# Editing a nanobody against a CopG-family protein

A site that mixes aromatic rings, small aliphatic groups and arginines poses a chemical problem: a binder must cover nonpolar surface while leaving charged and polar groups either paired or exposed to water. Here the site lay across helices and loops of a CopG-family ribbon-helix-helix protein from Stenotrophomonas.

Target sequence: MTLTPKPPLTAVLPKVSLSSTLRQALAARARAAGVSESEAVRQWLTAYLARPQLLRSPVAGPRDDRLSPIQASRDLADRVRREAQRQHVSVAELIRRVVAFQVL

Starting nanobody: QVQLVESGGGSVQAGGSLRLSCAASGQTFLLNVMGWFRQAPGKEREGVAALRSVSGSTYYADSVKGRFTVSLDNAKNTVYLQMNSLKPEDTALYYCAADAFILLENWESPKLAYWGQGTQVTVSA

The two are predicted to dock like this:
Amino acid sequence: MTLTPKPPLTAVLPKVSLSSTLRQALAARARAAGVSESEAVRQWLTAYLARPQLLRSPVAGPRDDRLSPIQASRDLADRVRREAQRQHVSVAELIRRVVAFQVL
Amino acid sequence: QVQLVESGGGSVQAGGSLRLSCAASGQTFLLNVMGWFRQAPGKEREGVAALRSVSGSTYYADSVKGRFTVSLDNAKNTVYLQMNSLKPEDTALYYCAADAFILLENWESPKLAYWGQGTQVTVSA
């Protein structure tokens, strides 16, 4: 049982451009799990931020596609921004690395 | 959250085989790597074997290569450790462990998000 209700999704994460291959892999994983792409990304970010490990390699590939807008709670959006700053990467690159790690 | 439950431990004579199972439940799509650690009496917990679910890539400690095989049944969210040619040195409490964001190269001594309670393997001479 969850201990808290779902937080409202009152923020939107920055735009994330990525390869169409990576986006299609995300779509396949989300479909298999029965969740939206945005929900999969939110859950992966939440898990990642609980114990961030450095995902060192920049995500390769063309930036010829992009994620649908990712709505998030204010708390999640703030935590993503702070962690990206701590790692000296853009929020978009942090999200790309988290997605790539989960789908490649 | 994710729960991991191990089974399949027991006692066997040297040279024998055992198969450990670890069933995952909950938010299992969060799991990218699943695998096994062990802790013998008086020793530190050590990584044994792991499998990255998306790629099928594996890690094995040098001491178990060629004898142990890790595998995954995606339909059951269950990871297995087939242990063949068992030695008394393999006697330990075996733990299932999993994480969303661990690199296989870090399996030897990582801090992981999810752990089972352990299952005992005892190998007599």
């Amino acid at each position: 049982m969850t201990l808290t209700p779902k937080p409202p999704l009152t923020a939107v994460l920055p735009k994330v451009s990525l390869s169409s291959t990576l986006r299609q892999a995300l779509a396949a994983r989300a479909r298999a799990a029965g969740v939206s792409e945005s929900e999969a990304v939110r859950q992966w970010l939440t898990a990642y931020l609980a114990r961030p490990q450095l995902l060192r390699s920049p995500v390769a590939g063309p930036r010829d596609d992009r994620l649908s807008p990712i709505q998030a709670s204010r708390d999640l959006a703030d935590r993503v921004r702070r962690e990206a700053q701590r790692q000296h990467v853009s929020v978009a690159e942090l999200i790309r690395r988290v997605v790539a790690f989960q789908v490649l | 959250q994710v729960q991991l439950v191990e089974s399949g431990g027991g006692s066997v004579q040297a040279g024998g085989s055992l198969r450990l199972s670890c069933a995952a439940s909950g938010q299992t799509f969060l799991l990218n790597v699943m695998g096994w650690f062990r802790q013998a009496p008086g020793k530190e917990r050590e990584g044994v074997a792991a499998l990255r679910s998306v790629s099928g890539s594996t890690y094995y400690a040098d001491s178990v290569k060629g004898r142990f095989t890790v595998s995954l049944d995606n339909a059951k969210n269950t990871v297995y450790l087939q242990m063949n040619s068992l030695k008394p040195e393999d006697t330990a409490l075996y733990y299932c462990a999993a994480d969303a964001f661990i690199l296989l190269e870090n399996w030897e001594s990582p801090k992981l998000a999810y752990w089972g309670q352990g299952t005992q393997v005892t190998v007599s001479a």

In each round, a script edited the best design so far, called the reference. All structures and outcomes reflect how a predictive model saw the interface, and none was measured. Residues are numbered sequentially along each chain, without an antibody numbering scheme.

## Round 1: valine 54 to glycine, leucine 112 to methionine

This pair ranked lower than the starting design. The binder's Val54, in CDR2, had rested against target Leu104, whereas glycine made no lasting contact. Binder position 112 only grazed target Arg51 with either side chain, so the lost valine packing was the likelier cause.

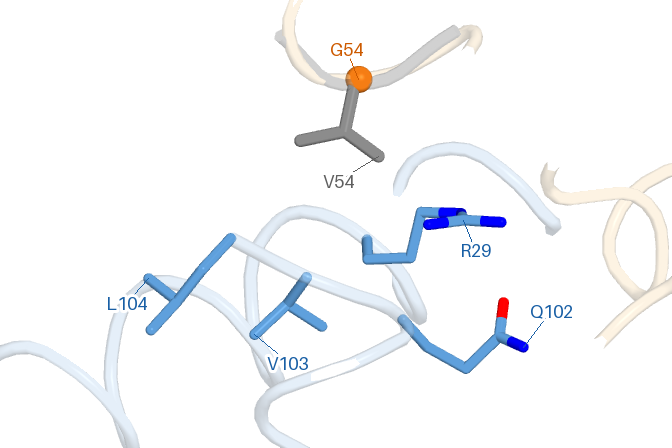
Valine 54 to glycine near target Arg29, Val103 and Leu104, with the old side chain gray, the new residue orange and target residues blue. Here and below, any dashes link polar atoms that lie close in one sampled model; only those that persist from model to model count as bonds in the text.

## Round 2: leucine 30 to phenylalanine, valine 54 to isoleucine, phenylalanine 101 to glutamine

Together these edits were predicted to be very harmful. The binder's Phe101, in CDR3, had nestled among target Trp44, Ala47, Tyr48, Val98, Phe101 and Gln102. Polar glutamine probably suited this largely hydrophobic pocket poorly, but the variant could not be placed reliably, and the other edits may have contributed.

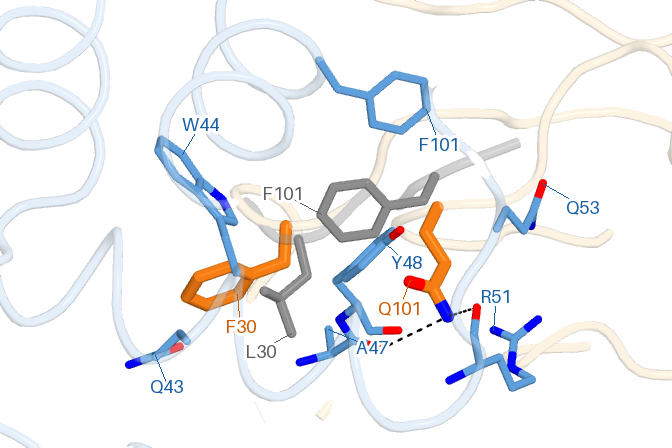
Phenylalanine 101 to glutamine and leucine 30 to phenylalanine, with target Gln43, Trp44 and Tyr48.

## Round 3: valine 54 to isoleucine, phenylalanine 101 to arginine

The variant ranked far lower, and its binding geometry was again unresolved. Burying arginine's charge in the pocket would plausibly be costly, although the accompanying isoleucine was never tested alone.

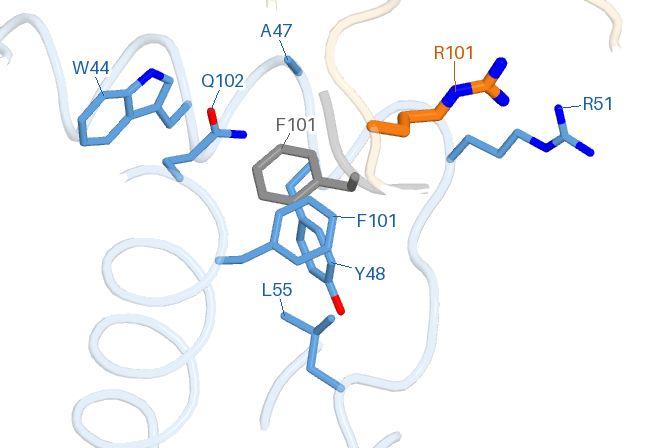
Phenylalanine 101 to arginine, with target Trp44, Tyr48 and Arg51.

## Round 4: leucine 103 to proline, glutamate 108 to glutamine, lysine 111 to serine

These CDR3 edits were predicted to be harmless, but were not retained. Proline loosened the contact with target Phe101, and binder position 108 had no stable partner before or after. Serine preserved lysine's hydrogen bond to target Arg51, a backbone interaction that needs no particular side chain.

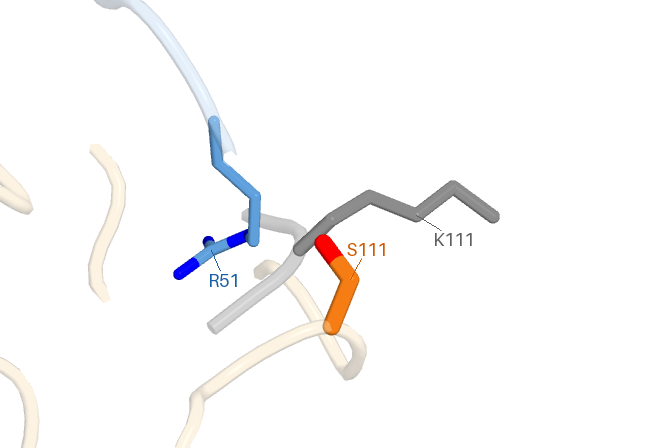
Lysine 111 to serine beside target Arg51.

## Round 5: phenylalanine 29 to glutamine, phenylalanine 101 to isoleucine

Weaker binding was predicted. In CDR1, glutamine hydrogen-bonded to target Gln43 and Trp44 but gave up most of the former ring's packing. Isoleucine reached only Tyr48 in the target pocket, suggesting that hydrophobicity without the ring's size and shape was insufficient.

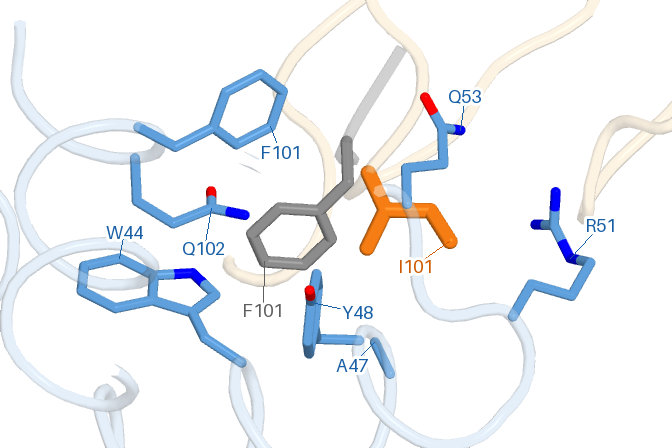
Phenylalanine 101 to isoleucine, with target Trp44, Tyr48 and Phe101.

## Round 6: leucine 30 to isoleucine, leucine 103 to histidine

This design ranked higher and became the reference. The binder's Leu30 had touched only target Gln43, while isoleucine also reached target Trp44 and Ala47. Histidine maintained the contact with target Phe101. Broader packing on the helix may explain the gain, although neither edit was isolated.

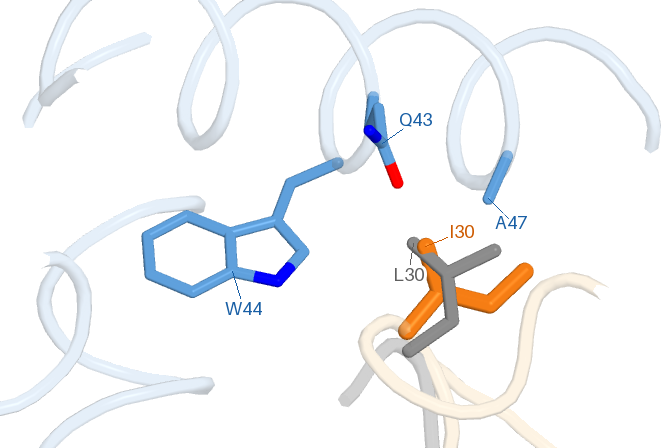
Leucine 30 to isoleucine, with target Gln43, Trp44 and Ala47.

## Round 7: phenylalanine 29 to tyrosine, asparagine 32 to lysine

By the score, this CDR1 pair was inferior. Tyrosine gained packing against target Val35 and Gln43 but lost it against Arg29 and Trp44. Lysine added hydrogen bonds to the target backbone at Gln102 and Leu104. Meanwhile, binder Ile30, Arg52 and Val54 all lost contacts, which may have outweighed those additions.

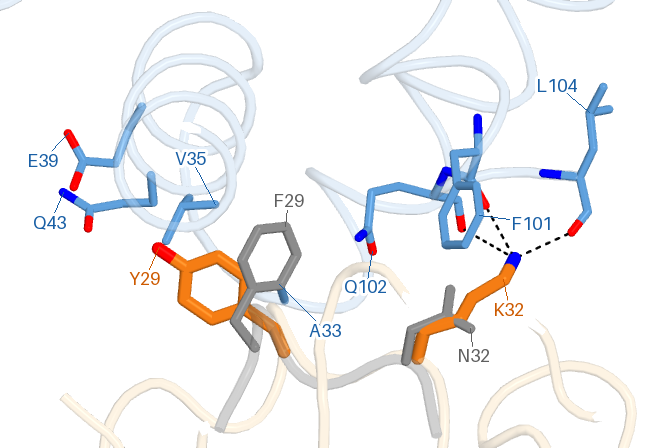
Phenylalanine 29 to tyrosine and asparagine 32 to lysine, with target Val35, Gln43, Gln102 and Leu104.

## Round 8: isoleucine 30 to tyrosine, leucine 112 to glutamine

These edits were expected to hurt greatly. Tyrosine still met target Trp44 and Ala47 but no longer Gln43, and binder Asn32 lost its packing against target Phe101. Binder position 112 remained peripheral. Such modest changes did not fully explain the drop.

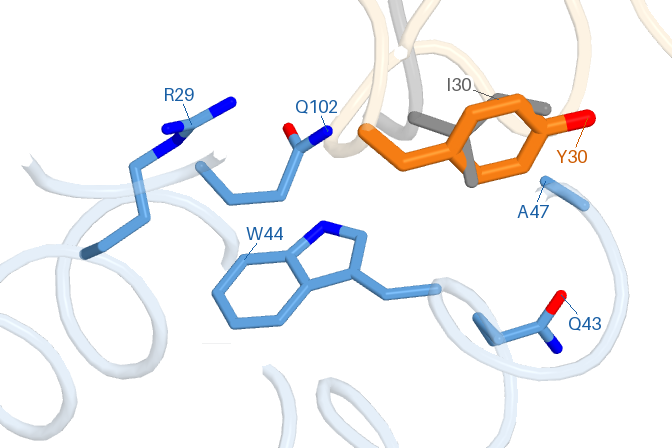
Isoleucine 30 to tyrosine, with target Gln43, Trp44 and Ala47.

## Round 9: phenylalanine 29 to histidine, phenylalanine 101 to serine

The result ranked far below the reference, and no dependable complex emerged. Both phenylalanines had packed against target Trp44 and its surroundings, so smaller, more polar replacements probably removed much of the interface's hydrophobic core.

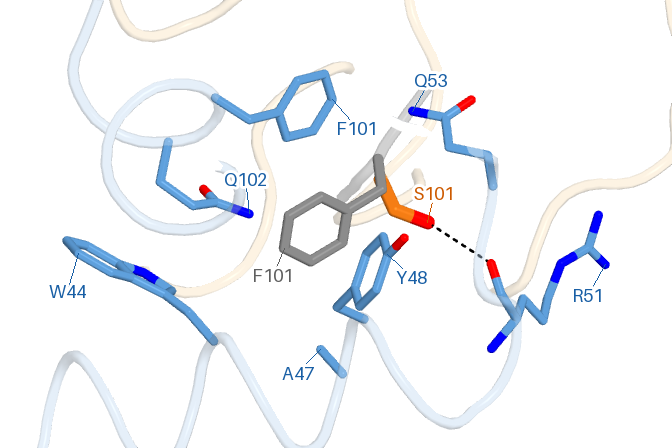
Phenylalanine 101 to serine, with target Trp44, Tyr48 and Phe101.

## Round 10: histidine 103 to proline, lysine 111 to serine

The ranking barely moved, and the reference stood. Proline took over histidine's packing against target Phe101. Serine kept the backbone hydrogen bond to target Arg51 and bonded to it further, without evident benefit.

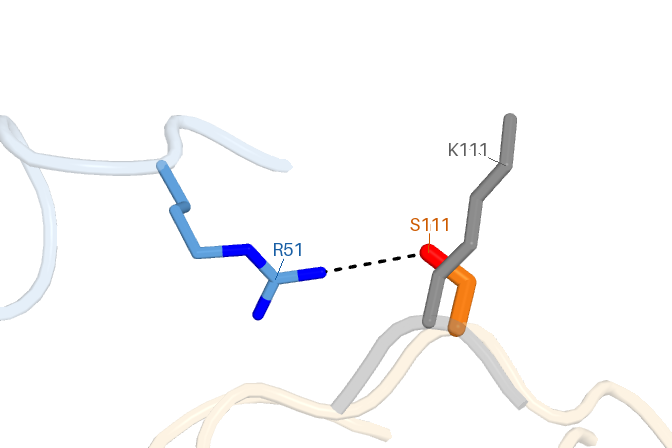
Lysine 111 to serine, with target Arg51.

## Round 11: phenylalanine 29 to tyrosine, isoleucine 30 to leucine, asparagine 32 to lysine

This combination was predicted to bind more tightly and was carried forward. Tyrosine kept the packing against target Trp44 and added a backbone hydrogen bond to it, while leucine touched only target Gln43. Lysine bonded to the target backbone at Gln102 and Leu104, despite lying near positively charged target Arg29. Binder Glu105 also gained a salt bridge to target Arg56.

The design differed from that of round 7 only at position 30. Leucine was therefore preferable in this setting, perhaps because its lack of branching next to the backbone let CDR1 settle differently.

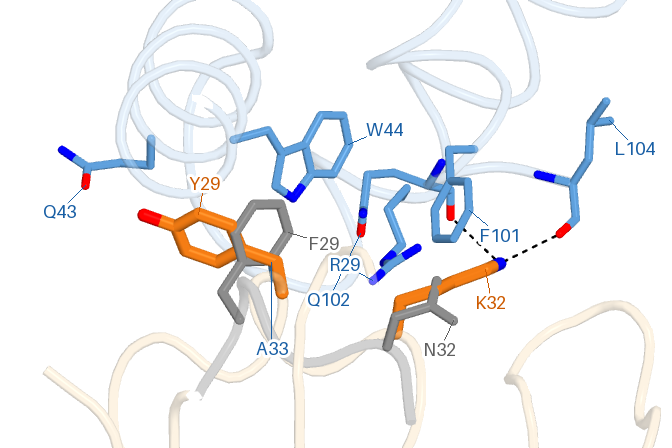
Phenylalanine 29 to tyrosine and asparagine 32 to lysine, with target Arg29, Trp44, Gln102 and Leu104.

## Round 12: arginine 52 to isoleucine, alanine 100 to isoleucine

The pair was predicted to be severely harmful. Binder Arg52 had hydrogen-bonded to the target backbone at Phe101 and Leu104, which an isoleucine side chain cannot do. Binder Ala100 had made a backbone hydrogen bond to target Gln102, where extra bulk might interfere. Without a trustworthy modelled complex, both explanations remained tentative.

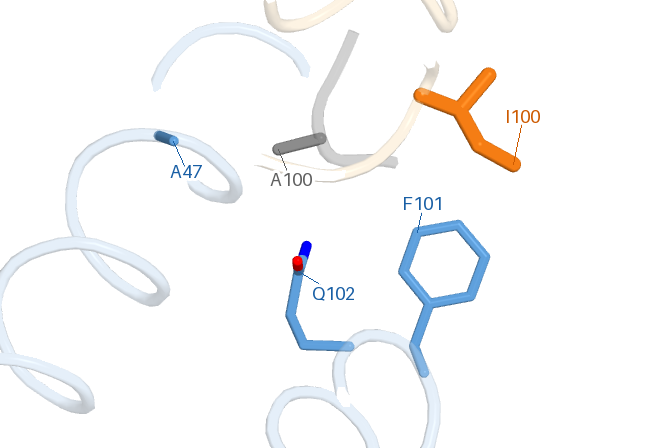
Alanine 100 to isoleucine, with target Ala47, Phe101 and Gln102.

## Round 13: serine 53 to aspartate, proline 110 to glycine

Superior by the score, this variant became the reference. Serine, in CDR2, had merely brushed target Leu104, whereas aspartate formed a salt bridge with target Arg29, possibly also easing that arginine's repulsion of binder Lys32. Neither residue at binder position 110 engaged the target steadily, though glycine could have acted through loop flexibility.

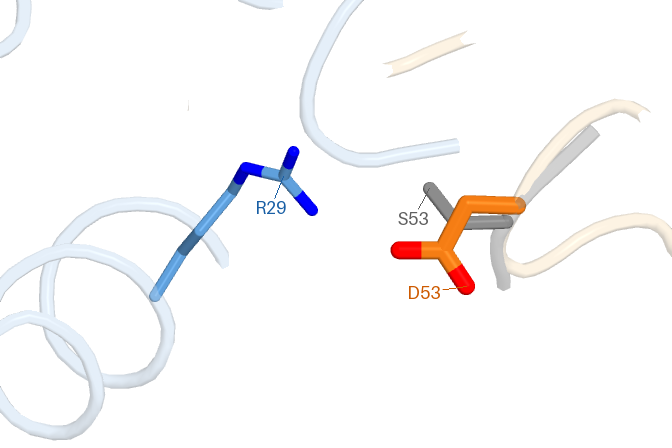
Serine 53 to aspartate beside target Arg29.

## Round 14: valine 54 to phenylalanine, phenylalanine 101 to tyrosine

Much weaker binding was predicted. The new phenylalanine only skimmed target Leu104, against which valine had packed, and neighbouring binder Asp53 lost its salt bridge. Tyrosine stayed in the pocket and bonded to the backbone of target Trp44, but lost contact with target Val98. Either enlargement could have been responsible.

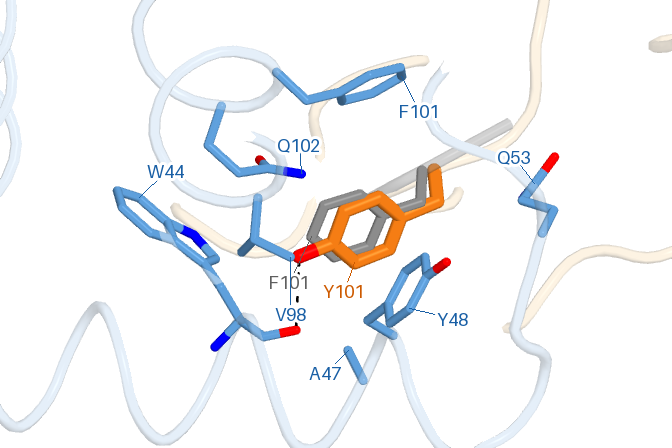
Phenylalanine 101 to tyrosine, with target Trp44, Tyr48 and Val98.

## Round 15: aspartate 53 to leucine, histidine 103 to proline

This design ranked far lower. Leucine forfeited the salt bridge to target Arg29. Histidine had by now bonded to the backbone of target Leu54 and packed against target Arg56 and Phe101, whereas proline made only glancing contacts. Proline's earlier tolerance pointed to the lost charge pair, although histidine may have become more valuable since then.

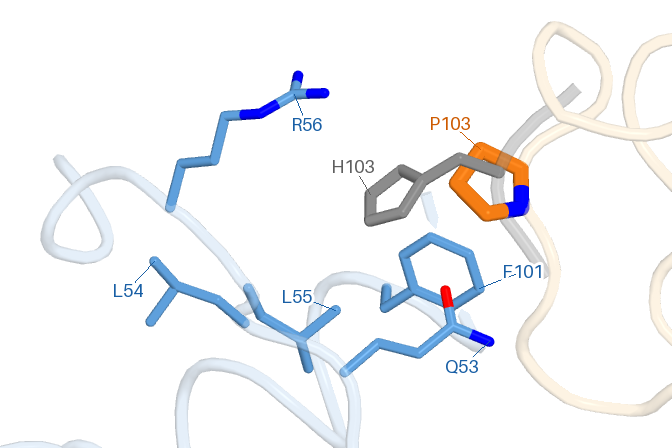
Histidine 103 to proline, with target Leu54, Arg56 and Phe101.

## Round 16: lysine 32 to arginine, phenylalanine 101 to serine, asparagine 106 to aspartate

These edits were expected to hurt badly, and the binder's placement became uncertain. Binder Lys32 had bonded to the target's C-terminal backbone, while binder Asn106 had lacked a steady partner. As in round 9, serine probably left the aromatic pocket unfilled, so little could be learned about the other edits.

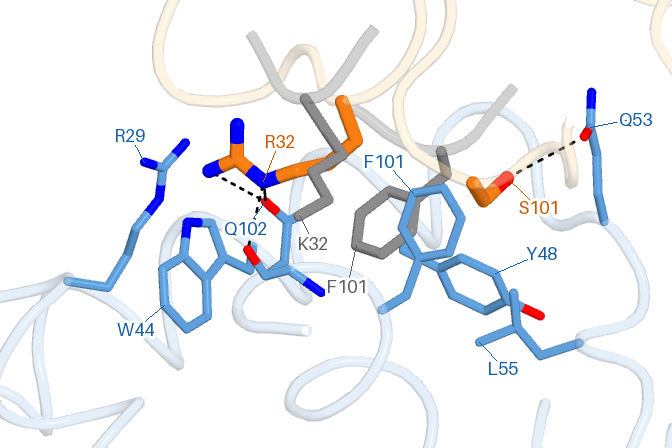
Phenylalanine 101 to serine and lysine 32 to arginine, with target Arg29, Trp44, Tyr48 and Phe101.

## Round 17: tyrosine 29 to phenylalanine, lysine 32 to tyrosine, lysine 111 to glutamate

The variant was far inferior by the score. Binder Phe29 retained most of the ring's packing, but Tyr32 lost lysine's bonds to target Gln102 and Leu104, and the salt bridge from binder Asp53 disappeared. Glutamate kept the backbone bond to target Arg51, leaving binder position 32 the most plausible, though unproven, cause.

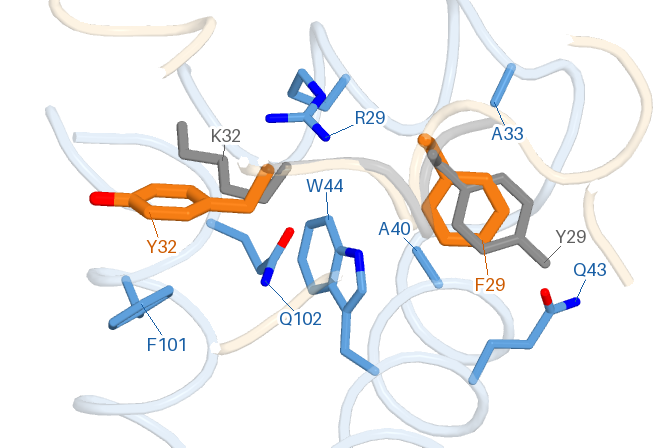
Tyrosine 29 to phenylalanine and lysine 32 to tyrosine, with target Arg29, Trp44, Phe101 and Gln102.

## The resulting design and the target's preferences

The design from round 13 was the best overall and ranked far above the start. It carried phenylalanine 29 to tyrosine, asparagine 32 to lysine, serine 53 to aspartate, leucine 103 to histidine and proline 110 to glycine.

Final sequence: QVQLVESGGGSVQAGGSLRLSCAASGQTYLLKVMGWFRQAPGKEREGVAALRDVSGSTYYADSVKGRFTVSLDNAKNTVYLQMNSLKPEDTALYYCAADAFIHLENWESGKLAYWGQGTQVTVSA

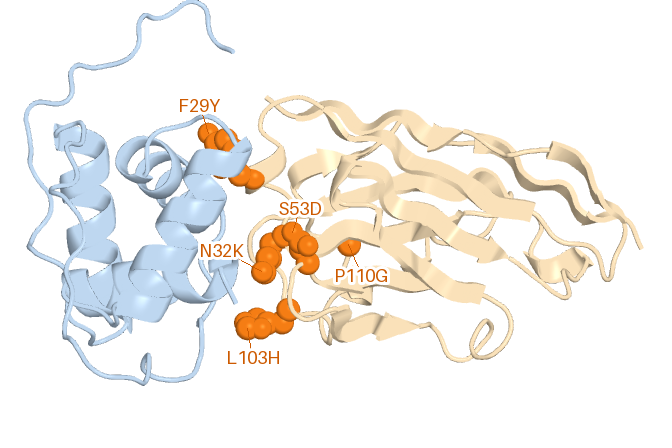
The final complex, with the target pale blue, the binder pale orange and side chains that differ from the start as orange spheres.

The predictions favored two aromatic anchors on the binder: Phe101 in the pocket around target Trp44, Tyr48 and Val98, and tyrosine or phenylalanine at position 29 against target Ala33, Ala40 and Trp44. With Tyr29 and Lys32 in the binder, leucine was preferred at position 30.

Around these anchors, they favored long hydrogen-bond donors, binder Lys32 and Arg52, facing the target's C-terminal backbone. Acidic binder residues Asp53, Asp99 and Glu105 paired with target Arg29, Arg51 and Arg56, respectively. The binder's compact Val54 and its His103 added packing, while its position 111 accepted lysine or serine.

Although edits were always tested in groups, the predictions argued against replacing binder Phe101, even with tyrosine, against bulky rings at binder positions 30 and 54, and against exchanging the charged side chains at binder positions 32, 52 and 53 for largely hydrophobic ones.